User: How does an antibody grip a surface crowded with negative charges, with only a few hydrophobic side chains among them? That is the problem at this mostly helical site on bacterial acyl carrier protein.

The target sequence is: MVFDKVKQIIAEELSIEAEDIKLESKLQEDLGADSLDAVEIIMAIEEEFDIEIDDNEVVKIKTVKNIVDYIEQTK

The starting antibody Fv is: VH: QVQLQESGPGLVKPSQTLSLTCSFSGFSLSMASIGVGWIRQPSGKGLEWLAHIYRDDDKYYNPSLKSRLTISKDTSKNQVSLKITSVTAADTAVYFCARGRKRAAAFDSWGQGTLVTVSS VL: DIQMTQSTSSLSASVGDRVTITCRASQSVGRLLNWYQQKPGKAVKLLIYWYSFLASGVPSRFSGSGSGTDYTLTISSLQQEDFATYFCQQGYSTPLTFGQGTKLEIK

Predicted structure:
């Protein structure tokens, strides 16, 4: 559920196939996001889930799992 | 490597239409969050955003000039164009094109700029 | 329209100084605040996006902070190559607007 929505957001933002995205995927090293791509993804996540991610948490986000875990902990 | 280059007429007479072309490489308008915008700078002055365009013909214009501006794209040529009608001396400026990022609302790569002089 | 004000138009400093440039928005811009560097004869360069994040290739002596309407760009130890004009820009709503610029000059 959360992972499925996060996966679709990332796929759209990076123009890649959703089936290529795994929880352990690293946004930059595995999925090719640059730092602005990562910010675009985080802002799309904030919009989808109606949350605000603190700056000190944004810098810790490296993997898809980090995003999913943050969302699940905030609910 | 992302590069953008402006091309324009250099000199335009008052009341004519100014046409500018941005040719870019190292990216395409294939992603919905990537766009191209136009910013100008009169001599010794600040920066003024004019317009930007994204993949799905999402177009945004500065309302102070909106009736005179037309932005368009040719994705097959990696080009974005801007037209400004009915120019006056107030339109004399260096014109930049830049790659825009939709959610950050930032311009992360800029051309070198092209000077356009409106001379009567 | 959101007005962006850089209250200092010109600032003199020496190499090694800590320099702070301020930017005030006429209303909250929700952290959508970017900083640019402009040098004569060179392309404009994005330094900071989303108020505090460094753009690729920008030295760590640059930092951004702020919230709501008040934002700052800080250069922790000024270098010779940092003498330039600095602009803030809000991305919260169209028209996208820039501050008037702060010119940083060598003392």

Advisor: Each mutation has to be weighed for charge, shape and the cost of taking polar groups out of water. All structures and binding effects here come from prediction, not laboratory measurement. Binder residues carry HC or LC for heavy or light chain, and residues without a prefix are the target's. Numbering is sequential along each chain. Each design is compared with the working design, the best so far.

User: Would HC R103→Y with LC L32→V make the binder better?

Advisor: Probably not; it looks worse. HC R103 forms salt bridges with target E13 and E47 and lies against E40, M43 and A44, while LC L32 only grazes M43. The variant has no reliable pose. Losing the positive charge is a plausible cause, but the two mutations cannot be separated.

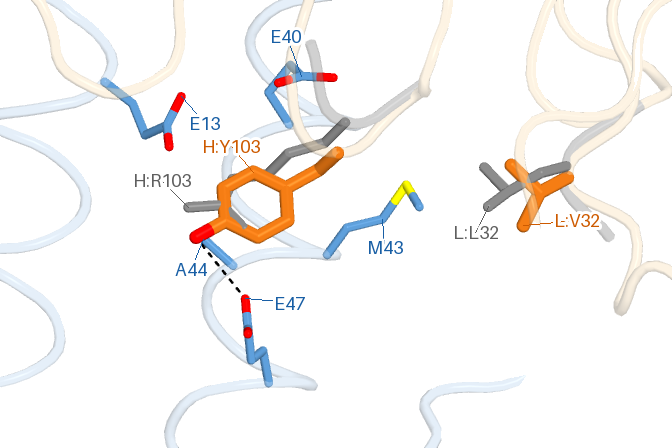
HC R103→Y and LC L32→V near target E13, E40, M43, A44 and E47, with old side chains gray, new ones orange and target residues blue. Each close-up shows one of several predicted models, with close polar atoms joined by dashes; the text counts only contacts that most of the models share.

User: Does the variant with LC R31→Q and LC Y49→R enhance binding?

Advisor: No, predicted binding falls sharply. LC R31 pairs with target E46, E52 and D55, and the framework residue LC Y49 hydrogen-bonds to S35 while covering L36 and V39. The new contacts are uncertain, but glutamine cannot form salt bridges, and arginine may suit that hydrophobic patch poorly.

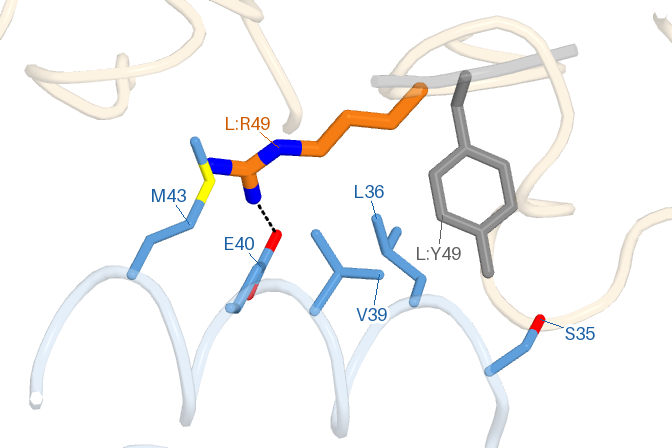
LC Y49→R near target S35, L36, V39, E40 and M43.

User: How would you classify the effect of LC Y49→W on binding?

Advisor: Decreased, in the prediction. Tryptophan stays aromatic but is larger and lacks tyrosine's hydroxyl, so the hydrogen bonds to S35 may be lost. Without a dependable pose, the contacts cannot settle why it does worse in this setting.

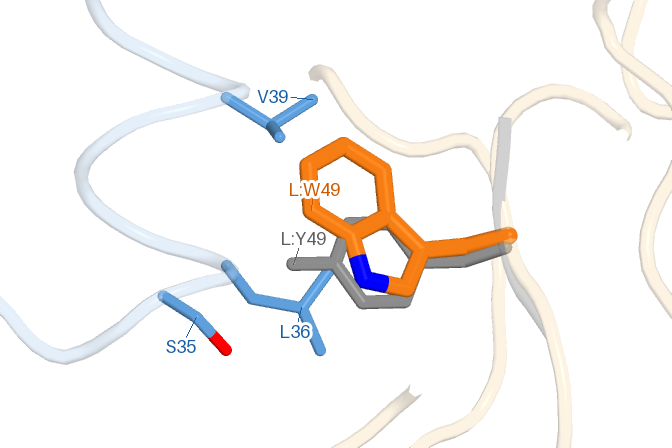
LC Y49→W laid onto the earlier design's pose, near target S35, L36 and V39.

User: Is binding lost with HC R103→I and LC Y49→M?

Advisor: Yes, modelled binding declines steeply. Isoleucine cannot keep the salt bridges to E13 and E47, and methionine removes the ring and hydroxyl beside S35, L36 and V39. Either could matter, and the variant cannot be placed with confidence.

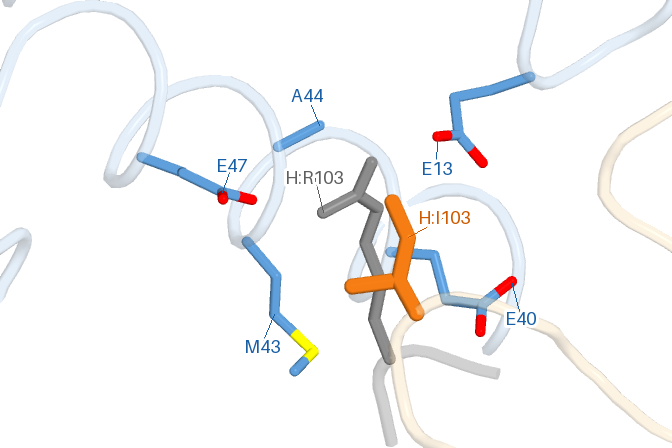
HC R103→I near target E13, E40, M43, A44 and E47.

User: Would HC M31→H with HC S33→D make the binder better?

Advisor: Probably not; it looks worse. In CDR-H1, histidine gains a hydrogen bond to S15 but gives up methionine's packing against E13 and L14. Aspartate puts a negative charge near E13 and E40, which serine only brushed. Repulsion may contribute, although contacts also shift elsewhere.

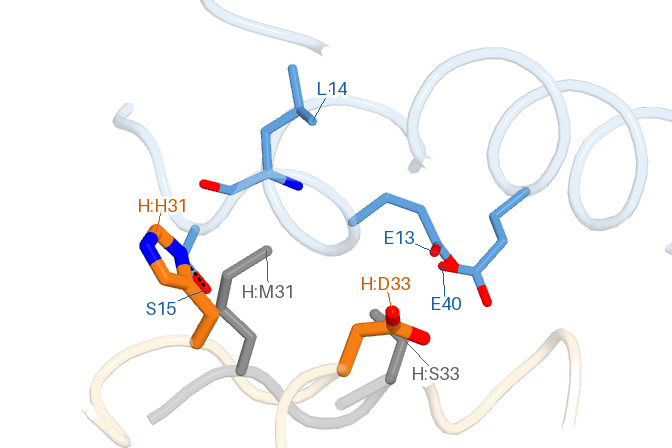
HC M31→H and HC S33→D near target E13, L14, S15 and E40.

User: Does the HC A104→L variant enhance binding?

Advisor: Yes, predicted binding improves greatly, and this becomes the working design. The CDR-H3 alanine offers only a backbone hydrogen bond to E40. Leucine keeps it and nestles against L36, V39, E40 and M43, probably burying hydrophobic surface that a methyl group cannot reach. HC R103 also gains a salt bridge to E40, while LC Y49 loses its bond to the S35 backbone.

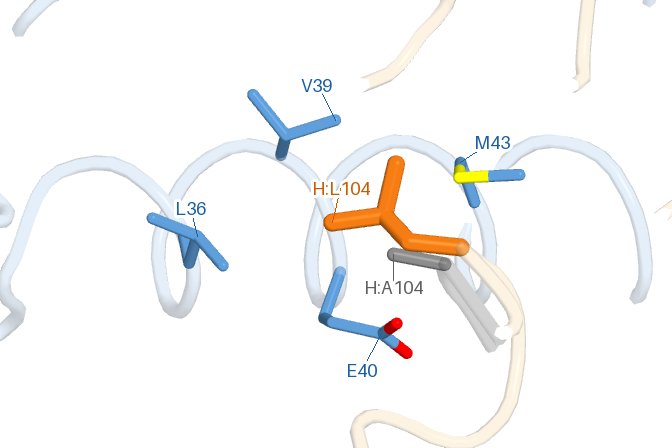
HC A104→L near target L36, V39, E40 and M43.

User: Classify the effect of HC A32→N with HC R103→F on binding.

Advisor: Greatly decreased, as computed. Phenylalanine preserves arginine's packing and backbone hydrogen bond but loses the salt bridges to E13, E40 and E47, suggesting that bulk alone is insufficient. However, HC N32 also lacks alanine's backbone hydrogen bond with E12, so the blame may be shared.

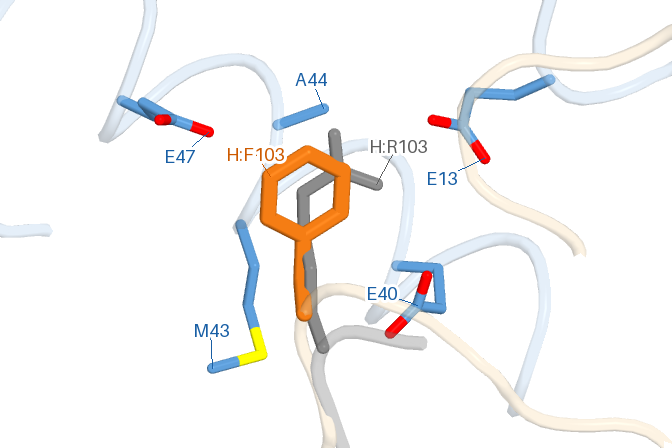
HC R103→F near target E13, E40, M43, A44 and E47.

User: Is binding lost with LC Y49→W in the present working design?

Advisor: No, a gain is predicted, and the mutation is carried forward. Tryptophan trades the hydrogen bond to S35 for packing against it, and still covers L36 and V39. The same mutation looks harmful without HC L104. Perhaps tyrosine, already missing one bond to S35, is now cheaper to replace.

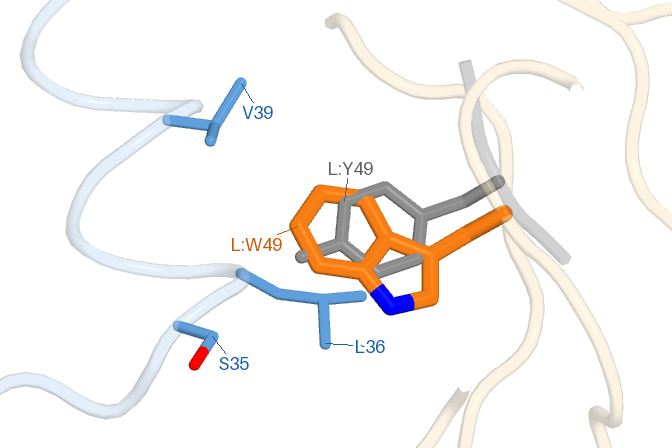
LC Y49→W near target S35, L36 and V39.

User: Would HC S33→K make the binder better?

Advisor: Probably not; it looks far worse. In the working design, HC S33 hydrogen-bonds to E13. Lysine seems a natural partner for the nearby acids, yet no trustworthy pose emerges. Its long side chain may not fit where serine does.

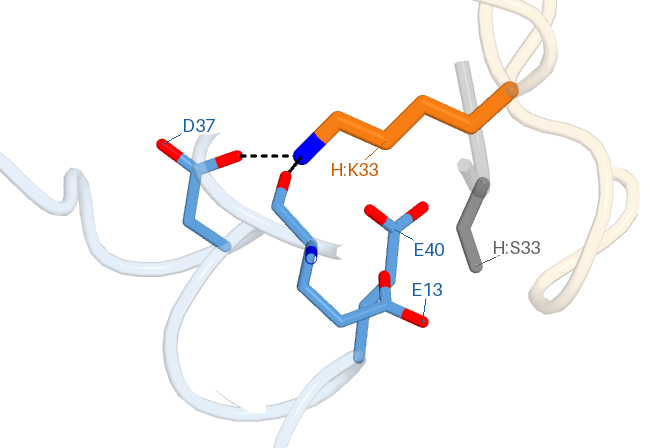
HC S33→K near target E13, D37 and E40.

User: Does the variant with HC S33→A and HC K102→L enhance binding?

Advisor: No, it greatly reduces predicted binding. Alanine rests against E40 but cannot make serine's hydrogen bond to E13. HC L102 keeps lysine's backbone bond to E40. The contacts point toward the missing hydroxyl, though this pair alone cannot establish that.

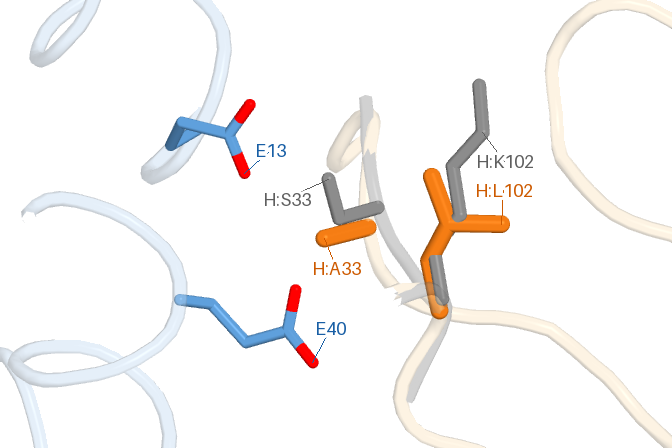
HC S33→A and HC K102→L near target E13 and E40.

User: How would you classify LC Y51→W?

Advisor: Essentially unchanged in predicted binding, so it is not kept. Both rings at this CDR-L2 position only skim D55, and the larger one apparently finds nothing more to hold.

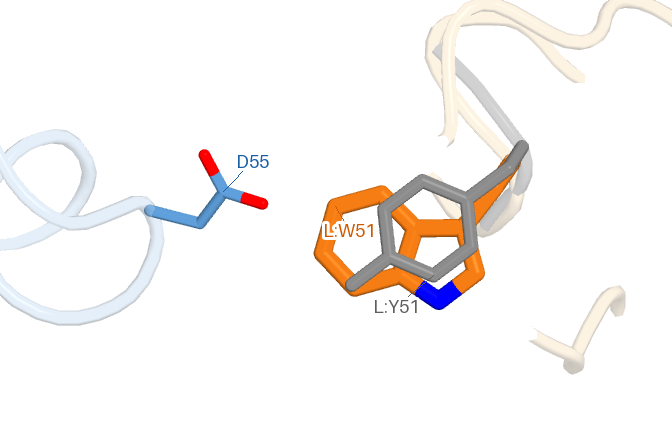
LC Y51→W near target D55.

User: Is binding lost with HC K102→L alone?

Advisor: No, it is predicted to be preserved, and the working design keeps its lysine. The hydrogen bond to E40 comes from the backbone, which either residue supplies. This implicates HC S33→A in the earlier pair's decline, and suggests that not every positive charge near this target contributes.

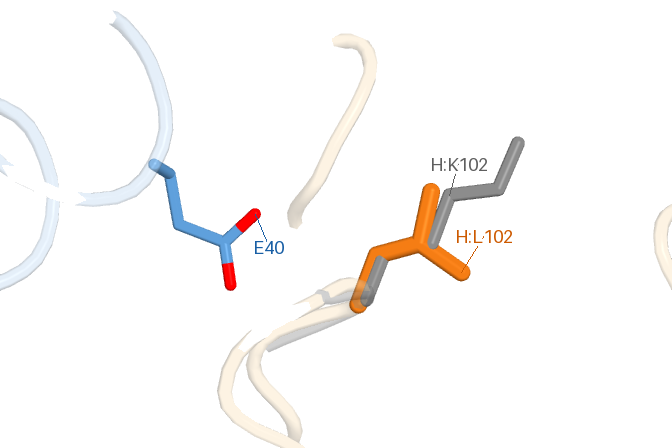
HC K102→L near target E40.

User: Would LC R31→W with LC W50→F make the binder better?

Advisor: Probably not; it looks much worse. LC W31 loses arginine's salt bridge to D55 and finds no lasting contact. LC W50 lies against V39, D55 and V58, whereas the smaller phenylalanine scarcely reaches D55. Both loops lose contact, so neither mutation can be singled out.

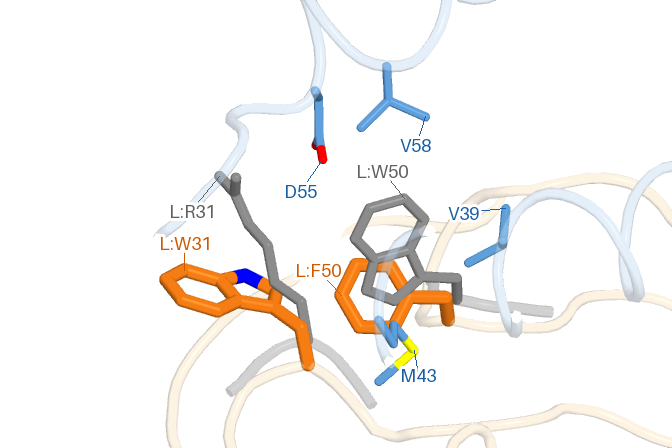
LC W50→F and LC R31→W near target V39, M43, D55 and V58.

User: Does the HC R101→M variant enhance binding?

Advisor: No, computed binding drops sharply. Methionine retains arginine's packing against L36 and E40 but loses the salt bridges to D34 and D37. CDR-H1 hydrogen bonds to E12 and S15 disappear too. This single mutation suggests that the charged tip both holds the aspartates and helps position the heavy chain.

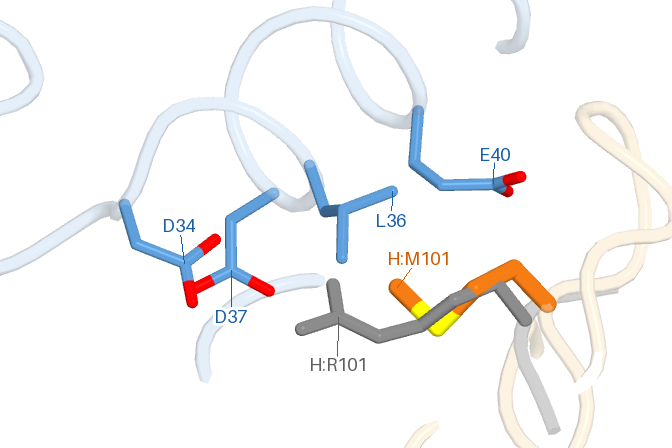
HC R101→M near target D34, L36, D37 and E40.

User: Classify the effect of HC A105→G with LC W50→Y on binding.

Advisor: Increased, by prediction, and both join the working design. Tyrosine gives up tryptophan's contacts with V39 and V58 but stays against D55 and hydrogen-bonds to it, something phenylalanine's ring cannot do. Neither HC A105 nor HC G105 touches the target consistently. The hydroxyl is a plausible explanation, but glycine could help by changing how CDR-H3 bends.

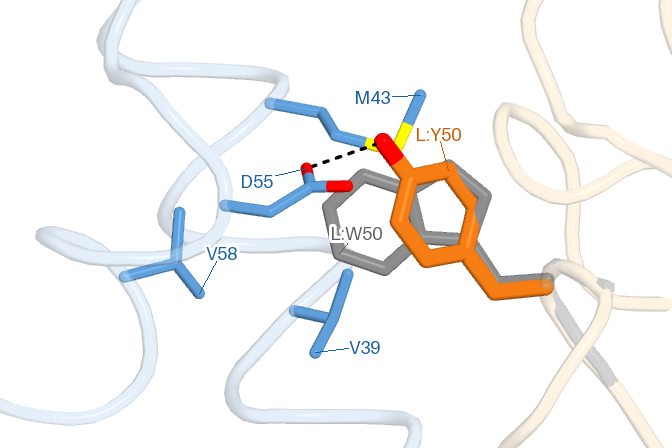
LC W50→Y near target V39, M43, D55 and V58.

User: Is binding lost with HC R103→F and HC L104→D?

Advisor: Yes, expected binding declines severely. Phenylalanine removes the charge that pairs with E13, E40 and E47, while aspartate puts an acid where leucine meets L36, E40 and M43. The pose is uncertain, so lost attraction, lost packing and added repulsion remain inferences.

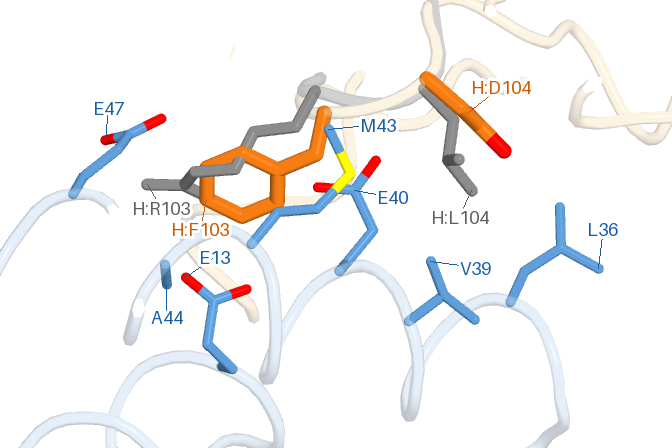
HC R103→F and HC L104→D laid onto the earlier design's pose, near target E13, L36, V39, E40, M43, A44 and E47.

User: Would HC I34→P with HC R55→T make the binder better?

Advisor: Probably not; it looks far worse. HC R55 in CDR-H2 forms a salt bridge with E12, HC I34 lightly touches D37, and neither replacement keeps a steady contact. HC S33 also switches its hydrogen bond from E13 to E40. The lost charge, a loop distorted by proline, or both could be responsible.

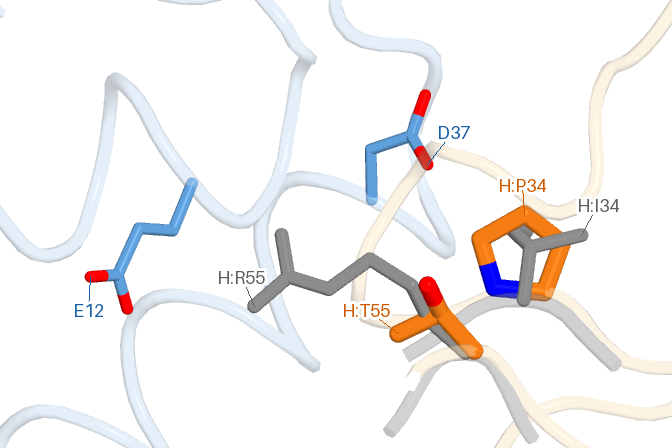
HC R55→T and HC I34→P near target E12 and D37.

User: Does the variant with LC R31→P and LC Y51→W enhance binding?

Advisor: No, predicted binding is about the same, and neither is kept. Proline loses the salt bridge to D55, and LC W51 stays as marginal as tyrosine. New packing may compensate, with HC L104 and LC Y50 reaching V39 and LC L32 reaching M43. That salt bridge therefore seems dispensable here.

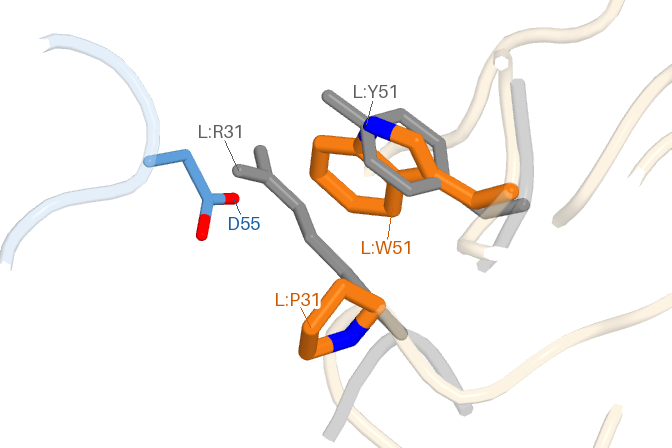
LC R31→P and LC Y51→W near target D55.

User: Which design is best overall, and what does this target want from a binder?

Advisor: The best carries HC A104→L, HC A105→G, LC Y49→W and LC W50→Y. It is predicted to bind far better than the start, with a confidently modelled interface.

Its sequence is: VH: QVQLQESGPGLVKPSQTLSLTCSFSGFSLSMASIGVGWIRQPSGKGLEWLAHIYRDDDKYYNPSLKSRLTISKDTSKNQVSLKITSVTAADTAVYFCARGRKRLGAFDSWGQGTLVTVSS VL: DIQMTQSTSSLSASVGDRVTITCRASQSVGRLLNWYQQKPGKAVKLLIWYYSFLASGVPSRFSGSGSGTDYTLTISSLQQEDFATYFCQQGYSTPLTFGQGTKLEIK

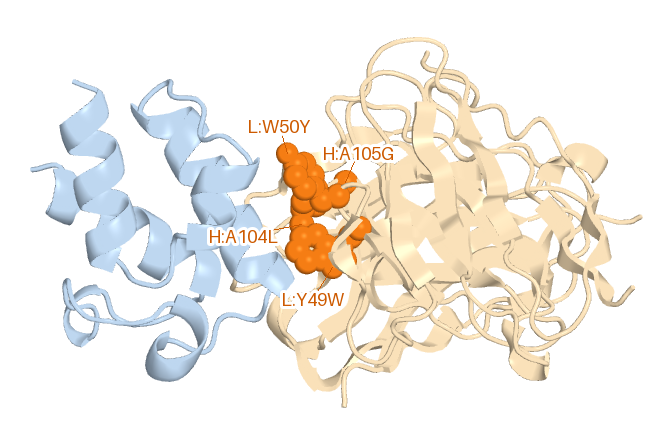
The whole final complex, with the target pale blue, the binder pale orange and side chains that differ from the start as orange spheres.

The predictions favor well-placed positive charges around a hydrophobic center. HC R101 pairs with D34 and D37, HC R103 with E13, E40 and E47, and HC R55 with E12, though only HC R101 is tested alone. At the center, they favor leucine at HC 104 against L36 and M43 and, once that is present, tryptophan at LC 49 over S35, L36 and V39.

They also favor hydroxyls that reach target acids: a small serine at HC 33 for E13, and tyrosine at LC 50 for D55, the latter tested only alongside HC G105. HC 102 and LC 51 tolerate the replacements tried. The predictions argue against neutral replacements for those heavy chain arginines, acids facing E13 or E40, and a long lysine at HC 33, however attractive its charge appears.